Engineer: How does a binder grip a site made of a loop, with backbone groups to hydrogen-bond, and a helix that mixes greasy and polar side chains? The target is a PadR family transcriptional regulator from Microbacteriaceae: MTTSVGAQLRKGVVEYCVLGLLQQGPMYGWLISERLVSLGLIGSIGTLYPLMTRLRERELIAAHADDSDSARPRKYYALTSQGLAELEQFRSQWAPFASAVEEVTQSRTSTSTTDIIGSRDPREAGDQ

The starting nanobody is: EVQLVESGGGVVQPGRSLRLSCAASGFTISNYLMHWVRQAPGKGLEWIGNIWPHGFKLYNPSLKSLVTISRDDSTNTLYLQMNSLRAEDTAIYYCARSQNVVIDGKAIRYIFSWGKGTLVTVSS

The two are predicted to dock like this:
């Protein structure tokens, strides 16, 4: 558990990133770990195991044995219908949440300016 | 409008191979879990297998050695290759679209789009 700003931002969000990866199809745990590490969403595979356990206990994902072995059986994870519903709820809430945070934390970039006439608001341009 | 149109069915001799096609319109096939399902005369629906957006495939274990599912994203088309056909493979074959979730090997509950089916008759 870390206390850096990045770790705090990732806390609670990474679960939904796992669900998002699994919407594309079943994945082995090592591949989930590789993808999340490469995207900077977790620091190491050790962070993943407790997360996967919580997701399974909440029935948002399921583990299945893969006996197509060449050497040893492996498990893959797949998204459940409950997990898909949870991901969809996250998606519906994330965009407005993120926009609100950006508006408040970056408001000083306005042009102070004041601007006046001629100022362009992207929302104004895209609404109609 | 969403449509799934199967083709390639017909009368075929035992032992031969046959490839069925399913042309999809109204959606991008690679964004969804796609299935093949069949129904033999007088029987219930039998799930054949599926293909996931990223290409992972699952098959009915009793059919796994006889069938192959593939997808051509550039033509938005799903395929079922069937080999060593037997009389018991006579059925109406459907392609189908479902939510991207796994439930106990039977995805029929989550199927929300069906094709009209194509008849395959294996007969000498």
């Amino acid at each position: 558990m870390t206390t850096s700003v990045g770790a705090q931002l990732r806390k609670g969000v990474v679960e939904y990133c796992v669900l998002g990866l699994l919407q594309q199809g079943p994945m082995y745990g090592w591949l989930i770990s590789e993808r999340l590490v490469s995207l900077g969403l977790i620091g190491s595979i050790g962070t993943l195991y407790p997360l996967m356990t919580r997701l399974r206990e909440r029935e948002l994902i399921a583990a299945h044995a893969d006996d197509s072995d060449s050497a040893r059986p492996r498990k893959y994870y797949a998204l459940t219908s409950q997990g898909l519903a949870e991901l969809e709820q996250f998606r519906s809430q994330w965009a407005p949440f993120a926009s609100a945070v950006e508006e408040v934390t970056q408001s000083r970039t306005s042009t102070s300016t004041t601007d006046i006439i001629g100022s362009r608001d992207p929302r104004e341009a895209g609404d109609q | 409008e969403v449509q799934l149109v199967e083709s390639g069915g017909g009368v075929v001799q035992p032992g031969r191979s046959l490839r069925l096609s399913c042309a999809a319109s109204g959606f991008t096939i690679s964004n969804y879990l796609m299935h093949w399902v069949r129904q033999a005369p007088g029987k219930g629906l039998e799930w054949i297998g599926n293909i996931w957006p990223h290409g992972f495939k699952l098959y009915n274990p009793s059919l796994k050695s006889l069938v192959t599912i593939s997808r051509d994203d550039s033509t938005n088309t799903l395929y079922l290759q069937m080999n060593s056909l037997r009389a018991e493979d006579t059925a109406i074959y459907y392609c189908a679209r479902s939510q991207n979730v796994v439930i106990d090997g039977k995805a029929i509950r989550y199927i929300f789009s069906w094709g009209k089916g194509t008849l395959v008759t294996v007969s000498s």

Analyst: Every structure and binding outcome here is computed, and none is measured. Numbering runs sequentially along each chain, not by an antibody scheme. The binder's CDR2 loop starts against target Gln24, Gly25, Pro26 and Tyr76, while CDR3 reaches the target helix carrying Ser81 and Leu84.

Engineer: Binder Asn100 hydrogen-bonds to the backbone of target Gln23, and binder Phe112 has no stable contact. Would you expect Asn100Thr+Phe112Asp to loosen the hold?

Analyst: No, the predicted hold tightens, and this mutant becomes the current lead. Thr100 trades the hydrogen bond for packing against target Leu84, Asp112 stays unengaged, and binder Trp52 gains contact with target Gln24. Threonine's methyl group may suit the leucine, but neither mutation is tested alone.

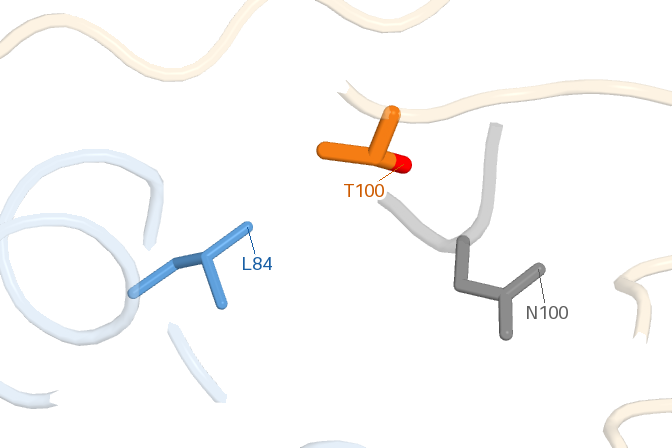
Asn100Thr beside target Leu84, with the old side chain gray, the new one orange and the target blue. In every panel, a dashed line is a polar contact in that particular model; some don't hold up in repeat predictions, and the text doesn't count them.

Engineer: In that lead, binder Phe56 rests against target Pro26, Tyr28 and Tyr76, and binder Leu58 also meets Tyr76. Gain, loss or no change from Phe56Leu+Leu58Ile?

Analyst: A large predicted loss, with no reliable bound arrangement. Leucine may be a poor substitute for a flat ring among proline and tyrosines, though isoleucine's different branching could also matter.

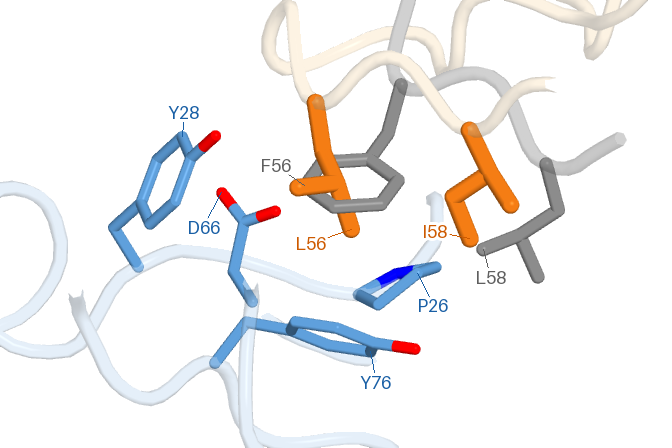
Phe56Leu+Leu58Ile with target Pro26, Tyr28 and Tyr76.

Engineer: Suppose Trp52Leu+Leu58Val is introduced. The tryptophan covers target Gln24, Gly25 and Pro26, and the leucine touches target Tyr76. What happens to binding?

Analyst: It is predicted to weaken sharply, and the binder cannot be placed with confidence. Both side chains shrink, so they probably cover less of the target.

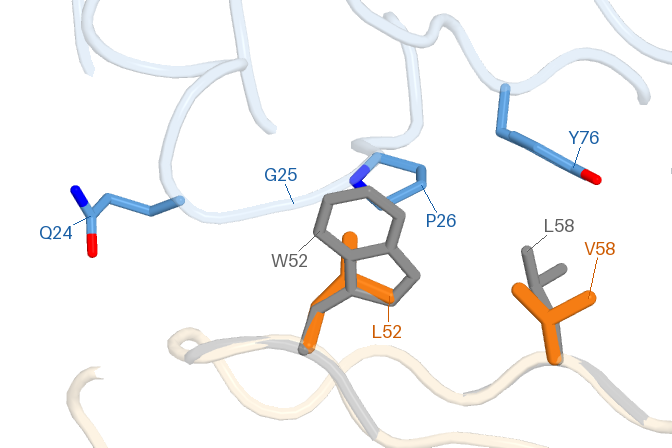
Trp52Leu+Leu58Val with target Gln24, Gly25, Pro26 and Tyr76.

Engineer: Binder Pro53 leans on target Gln24, as binder Leu58 does on target Tyr76. What does Pro53Asn+Leu58Val do to binding?

Analyst: It weakens predicted binding. Asn53 keeps the packing and adds a backbone-to-backbone hydrogen bond with target Gln24, but Val58 has no lasting contact. The lost Tyr76 packing may outweigh the new bond.

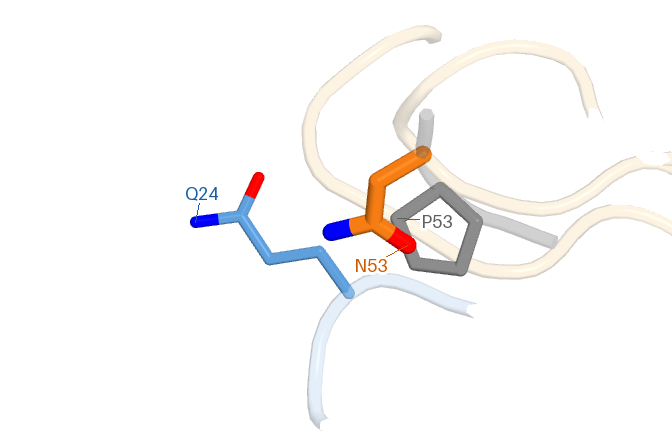
Pro53Asn beside target Gln24.

Engineer: Binder His54 hydrogen-bonds to the target backbone from Gln24 to Pro26 and touches Gln24, Gly25 and Met27. Binder Phe56 meets the proline and tyrosines. Evaluate His54Met+Phe56Trp: better binder, worse binder, or equivalent?

Analyst: A far worse binder in the prediction, without a dependable pose. Methionine cannot reproduce histidine's side-chain hydrogen bonds, but that need not be the cause, since tryptophan may crowd the tyrosines.

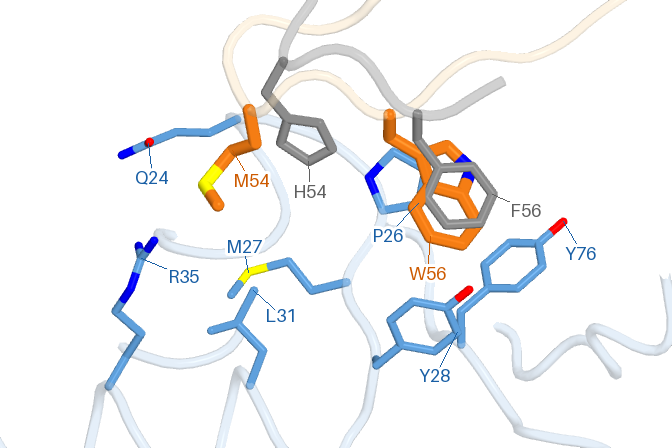
His54Met+Phe56Trp with target Gln24, Pro26, Met27, Tyr28 and Tyr76.

Engineer: Would you expect Pro53Leu+Phe56Arg to loosen the hold? The proline contacts target Gln24, and the phenylalanine target Pro26, Tyr28 and Tyr76.

Analyst: Yes, the modelled hold loosens greatly, and no convincing complex emerges. Arginine brings a flexible, charged chain to a patch of rings, a plausible mismatch. The leucine's share cannot be separated.

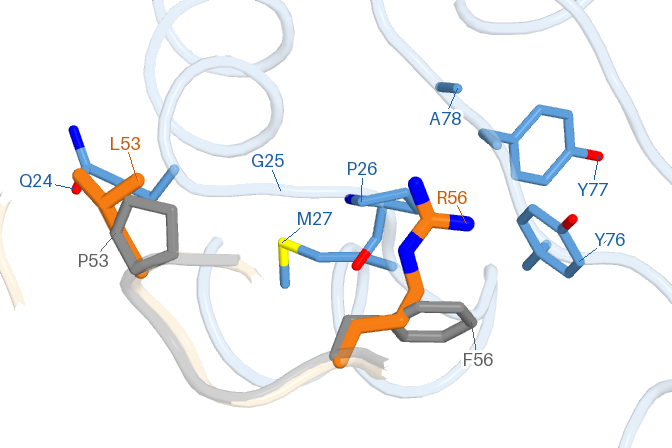
Pro53Leu+Phe56Arg with target Gln24, Pro26 and Tyr76.

Engineer: Binder Ala107 touches target Ser81 and Leu84, with a backbone hydrogen bond to the serine. Binder His54 bonds to the target loop, and binder Leu58 meets target Tyr76. Gain, loss or no change from His54Glu+Leu58Ile+Ala107Gln?

Analyst: A heavy computed loss, leaving the pose unresolved. Glutamate's negative charge may sit badly near backbone carbonyls, and glutamine may be too large beside the helix.

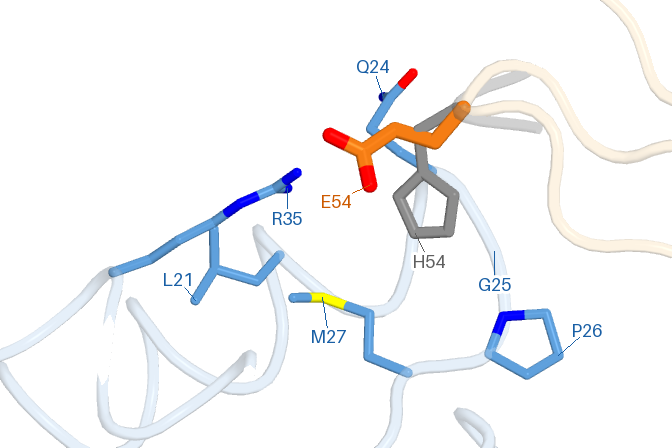
His54Glu with target Gln24, Gly25, Pro26 and Met27.

Engineer: Suppose the binder takes His54Trp+Val102Asn. The histidine bonds to the target loop, while the valine lies against target Leu84, Ala85 and Glu88. What happens?

Analyst: Binding is expected to fall steeply, and there is no trustworthy placement. Tryptophan could overfill the space by the loop, while asparagine puts a polar amide on a largely nonpolar contact.

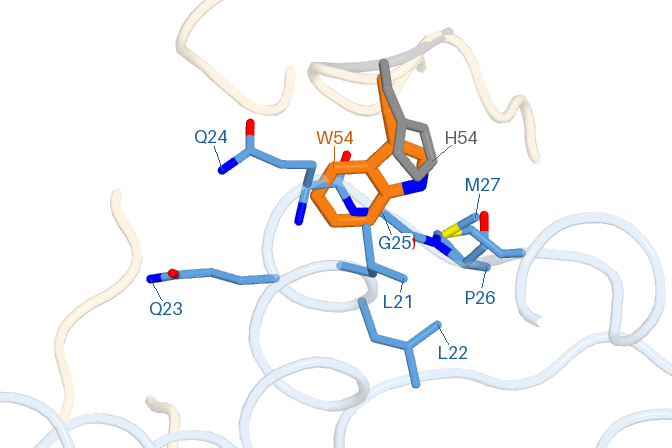
His54Trp with the target stretch from Leu21 to Met27.

Engineer: What does Pro53Tyr+Phe56Met+Leu58Arg do to binding? Between them, the old residues touch target Gln24, Pro26, Tyr28 and Tyr76.

Analyst: It weakens predicted binding severely, with no credible pose to inspect. Losing a ring and adding a charge near target Tyr76 could both hurt, but the three mutations obscure one another.

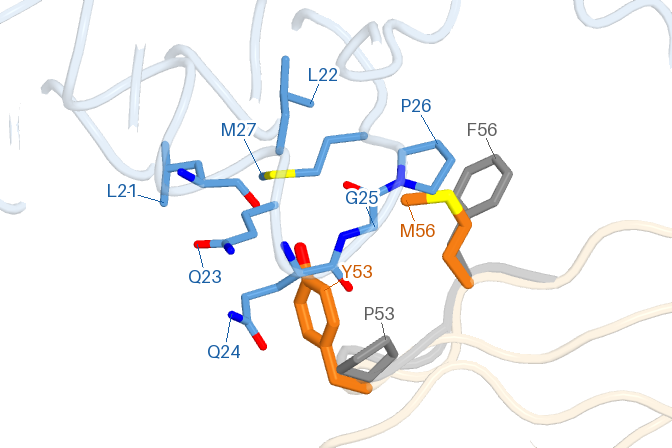
Pro53Tyr+Phe56Met with target Gln24, Gly25 and Pro26.

Engineer: Binder Pro53 sits on target Gln24, and binder Ala107 on target Ser81 and Leu84. Evaluate Pro53Thr+Ala107Tyr: better, worse or equivalent?

Analyst: Much worse, as modelled, and its position on the target is uncertain. Alanine's backbone comes close to the helix, so a tyrosine there may be hard to accommodate. Threonine could contribute too.

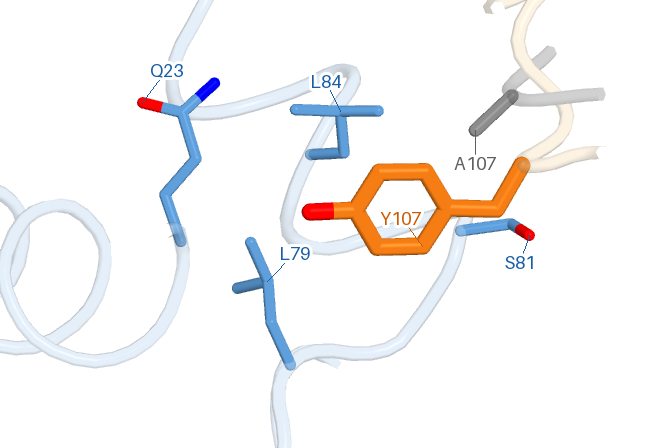
Ala107Tyr with target Gln23, Leu79, Ser81 and Leu84.

Engineer: Would you expect His54Val+Val102Leu to loosen the hold? It replaces the histidine bonded to the target loop and the valine against target Leu84, Ala85 and Glu88.

Analyst: No, it tightens the predicted hold, giving a new current lead. Val54 loses the side-chain hydrogen bonds but retains the packing and the backbone bond with target Gln24. Leu102 meets the same helix residues, perhaps filling the space better. The pose also shifts, parting binder Trp52 from target Gln24 and binder Ala107 from target Leu84, so the contacts alone don't explain the gain.

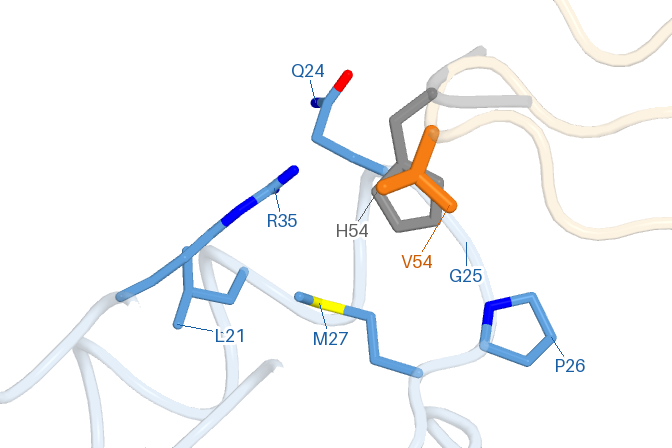
His54Val with target Gln24, Gly25, Pro26 and Met27.

Engineer: Binder Leu58 now only grazes target Tyr76, while binder Pro53 still meets target Gln24. Gain, loss or no change from Pro53Leu+Leu58Tyr?

Analyst: A large predicted loss, with no well-defined complex. A bulky tyrosine may not fit beside target Tyr76, though either mutation could be responsible.

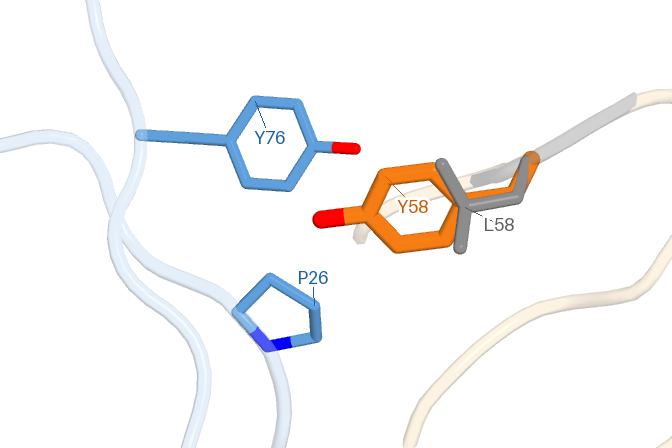
Leu58Tyr with target Pro26 and Tyr76.

Engineer: Suppose Trp52Tyr+Pro53Leu+Val54Asn goes in. On the target, the tryptophan covers Gly25 and Pro26, the proline touches Gln24, and the valine meets Gln24, Gly25 and Met27. What happens to binding?

Analyst: It is predicted to improve, and all three mutations pass into the current lead. Tyr52 preserves the ring packing, and Leu53 packs against target Gln24 while adding a backbone-to-backbone bond. Asn54 keeps its own such bond, gives up target Met27 and hydrogen-bonds to the backbone of target Gly25 and Pro26. The added bonding plausibly helps: leucine has the backbone NH that proline lacks, and asparagine supplies an amide. Pro53Leu is evidently tolerated in this company.

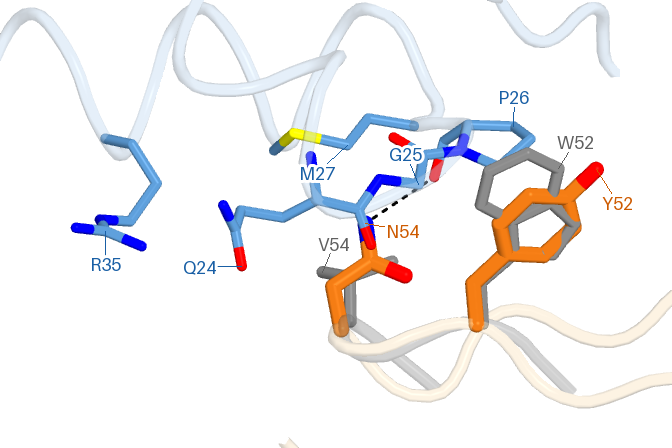
Trp52Tyr+Val54Asn with target Gln24, Gly25, Pro26 and Met27.

Engineer: Binder Tyr52 lies over target Gly25 and Pro26, and binder Phe56 against target Pro26, Tyr28 and Tyr76. What does Tyr52Thr+Phe56Tyr do?

Analyst: It greatly weakens computed binding, and no reliable pose remains. Threonine probably cannot cover the loop as a ring does, and the added hydroxyl at binder position 56 may be unwelcome.

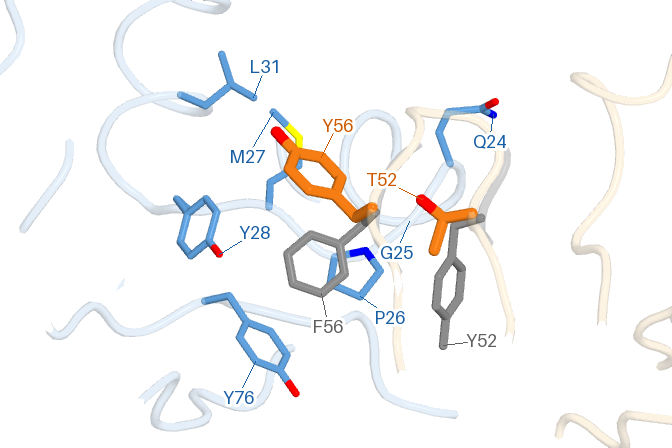
Tyr52Thr+Phe56Tyr with target Gly25, Pro26, Tyr28 and Tyr76.

Engineer: Binder Leu53 and Ala107 meet target Gln24 and Ser81 respectively, each through packing and a backbone hydrogen bond. Evaluate Leu53Gly+Ala107Leu: better, worse or equivalent?

Analyst: Far worse, by prediction. Gly53 keeps its bond but loses its packing, and Leu107 does the reverse. Binder Leu102 also exchanges target Glu88 for Ser81. Glycine may slacken CDR2 while the larger leucine displaces CDR3.

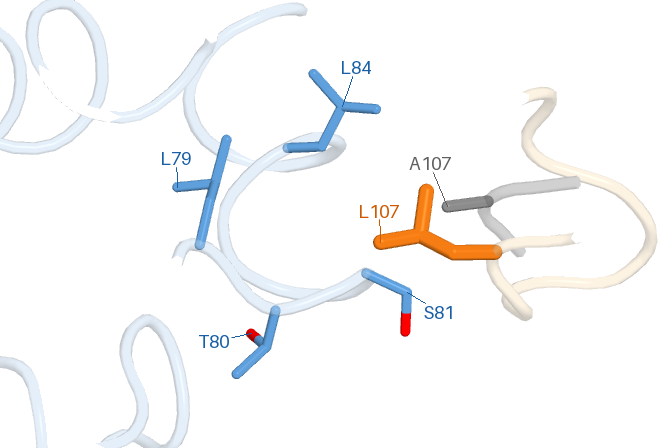
Ala107Leu with target Leu79, Thr80, Ser81 and Leu84.

Engineer: Binder Asn54 bonds to the target backbone from Gln24 to Pro26, and binder Phe56 touches the proline and tyrosines. Would you expect Asn54Gln+Phe56Trp to loosen the hold?

Analyst: Yes, drastically in the prediction, with no secure placement. Both mutations preserve the chemistry while adding size, which suggests that fit matters at one or both positions.

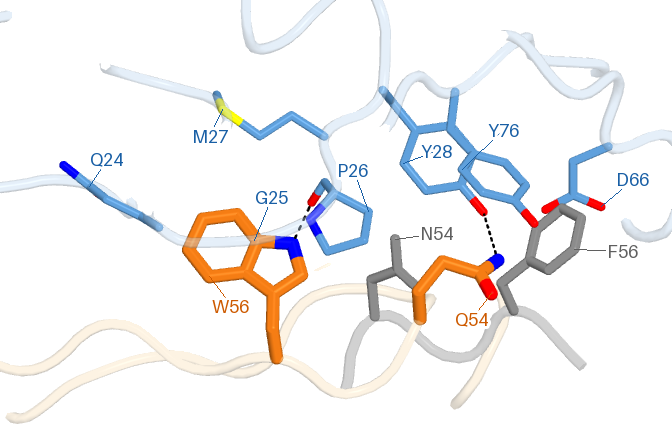
Asn54Gln+Phe56Trp with target Gln24, Gly25, Pro26, Tyr28 and Tyr76.

Engineer: Gain, loss or no change from Phe56Tyr+Ala107Tyr? The phenylalanine contacts target Pro26, Tyr28 and Tyr76, and the alanine target Ser81.

Analyst: A major modelled loss. Tyr56 keeps the same partners, but Tyr107 leaves target Ser81 for Leu84, Ala85 and Glu88, all of which binder Leu102 loses. Tyr107 seems to push that leucine off the helix, although Tyr56 may carry its own cost.

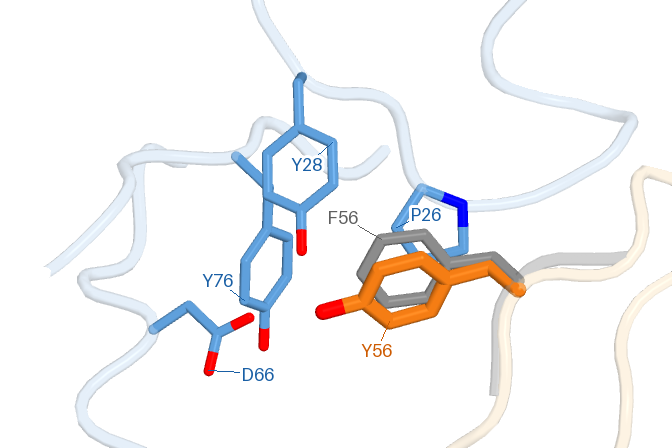
Phe56Tyr with target Pro26, Tyr28, Asp66 and Tyr76.

Engineer: Suppose Asn54Asp+Phe56Tyr+Thr100Arg is introduced. The asparagine bonds to the target loop, the phenylalanine meets the proline and tyrosines, and the threonine just brushes target Leu84. What happens?

Analyst: Binding is expected to weaken greatly, and the pose is too doubtful to read. Aspartate cannot donate hydrogen bonds as asparagine's amide does and may repel backbone carbonyls, but the other mutations could share the blame.

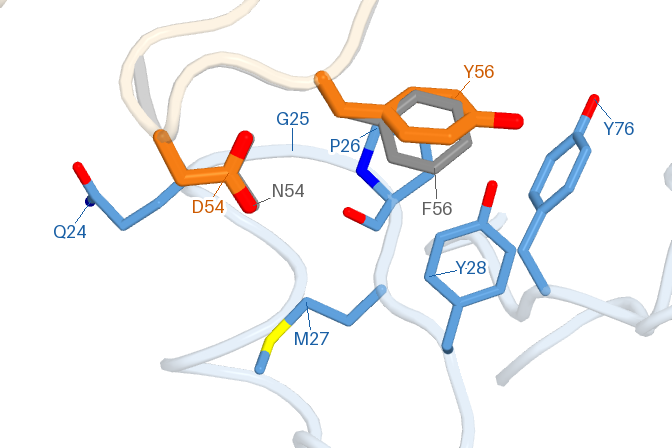
Asn54Asp+Phe56Tyr with target Gly25, Pro26, Tyr28 and Tyr76.

Engineer: Which design ranks highest overall?

Analyst: The one carrying Trp52Tyr+Pro53Leu+His54Asn+Asn100Thr+Val102Leu+Phe112Asp. Its predicted binding is far better than the start's, with moderate confidence in the modelled interface. Its sequence is: EVQLVESGGGVVQPGRSLRLSCAASGFTISNYLMHWVRQAPGKGLEWIGNIYLNGFKLYNPSLKSLVTISRDDSTNTLYLQMNSLRAEDTAIYYCARSQTVLIDGKAIRYIDSWGKGTLVTVSS

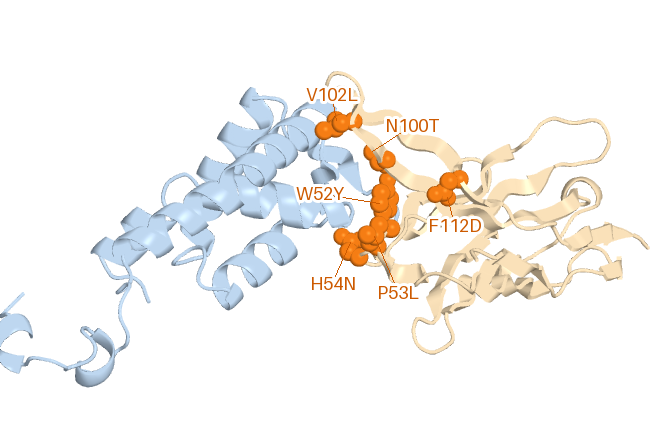
The whole complex, with the target pale blue, the binder pale orange and side chains that differ from the start as orange spheres.

Engineer: So what does this target want from a binder?

Analyst: The predictions favor a grip on both the loop and the helix, though mutations always come in groups here, so each preference is an inference. In CDR2, they favor an aromatic ring at 52 over target Gly25 and Pro26, and phenylalanine at 56 against target Pro26, Tyr28 and Tyr76. Leucine at 53 and asparagine at 54 pair their backbones with target Gln24, and the asparagine bonds further along the loop, although valine also serves at 54.

In CDR3, they favor an aliphatic side chain such as leucine at 102, against target Leu84, Ala85 and Glu88, and a small alanine at 107 whose backbone can reach target Ser81.

On the binder, they argue against losing the ring at 52, putting acidic, long or very bulky residues at 54, and enlarging 107. Every mutant that replaces Phe56 or Leu58 is predicted to bind worse, even when the swap is conservative, so both are best kept.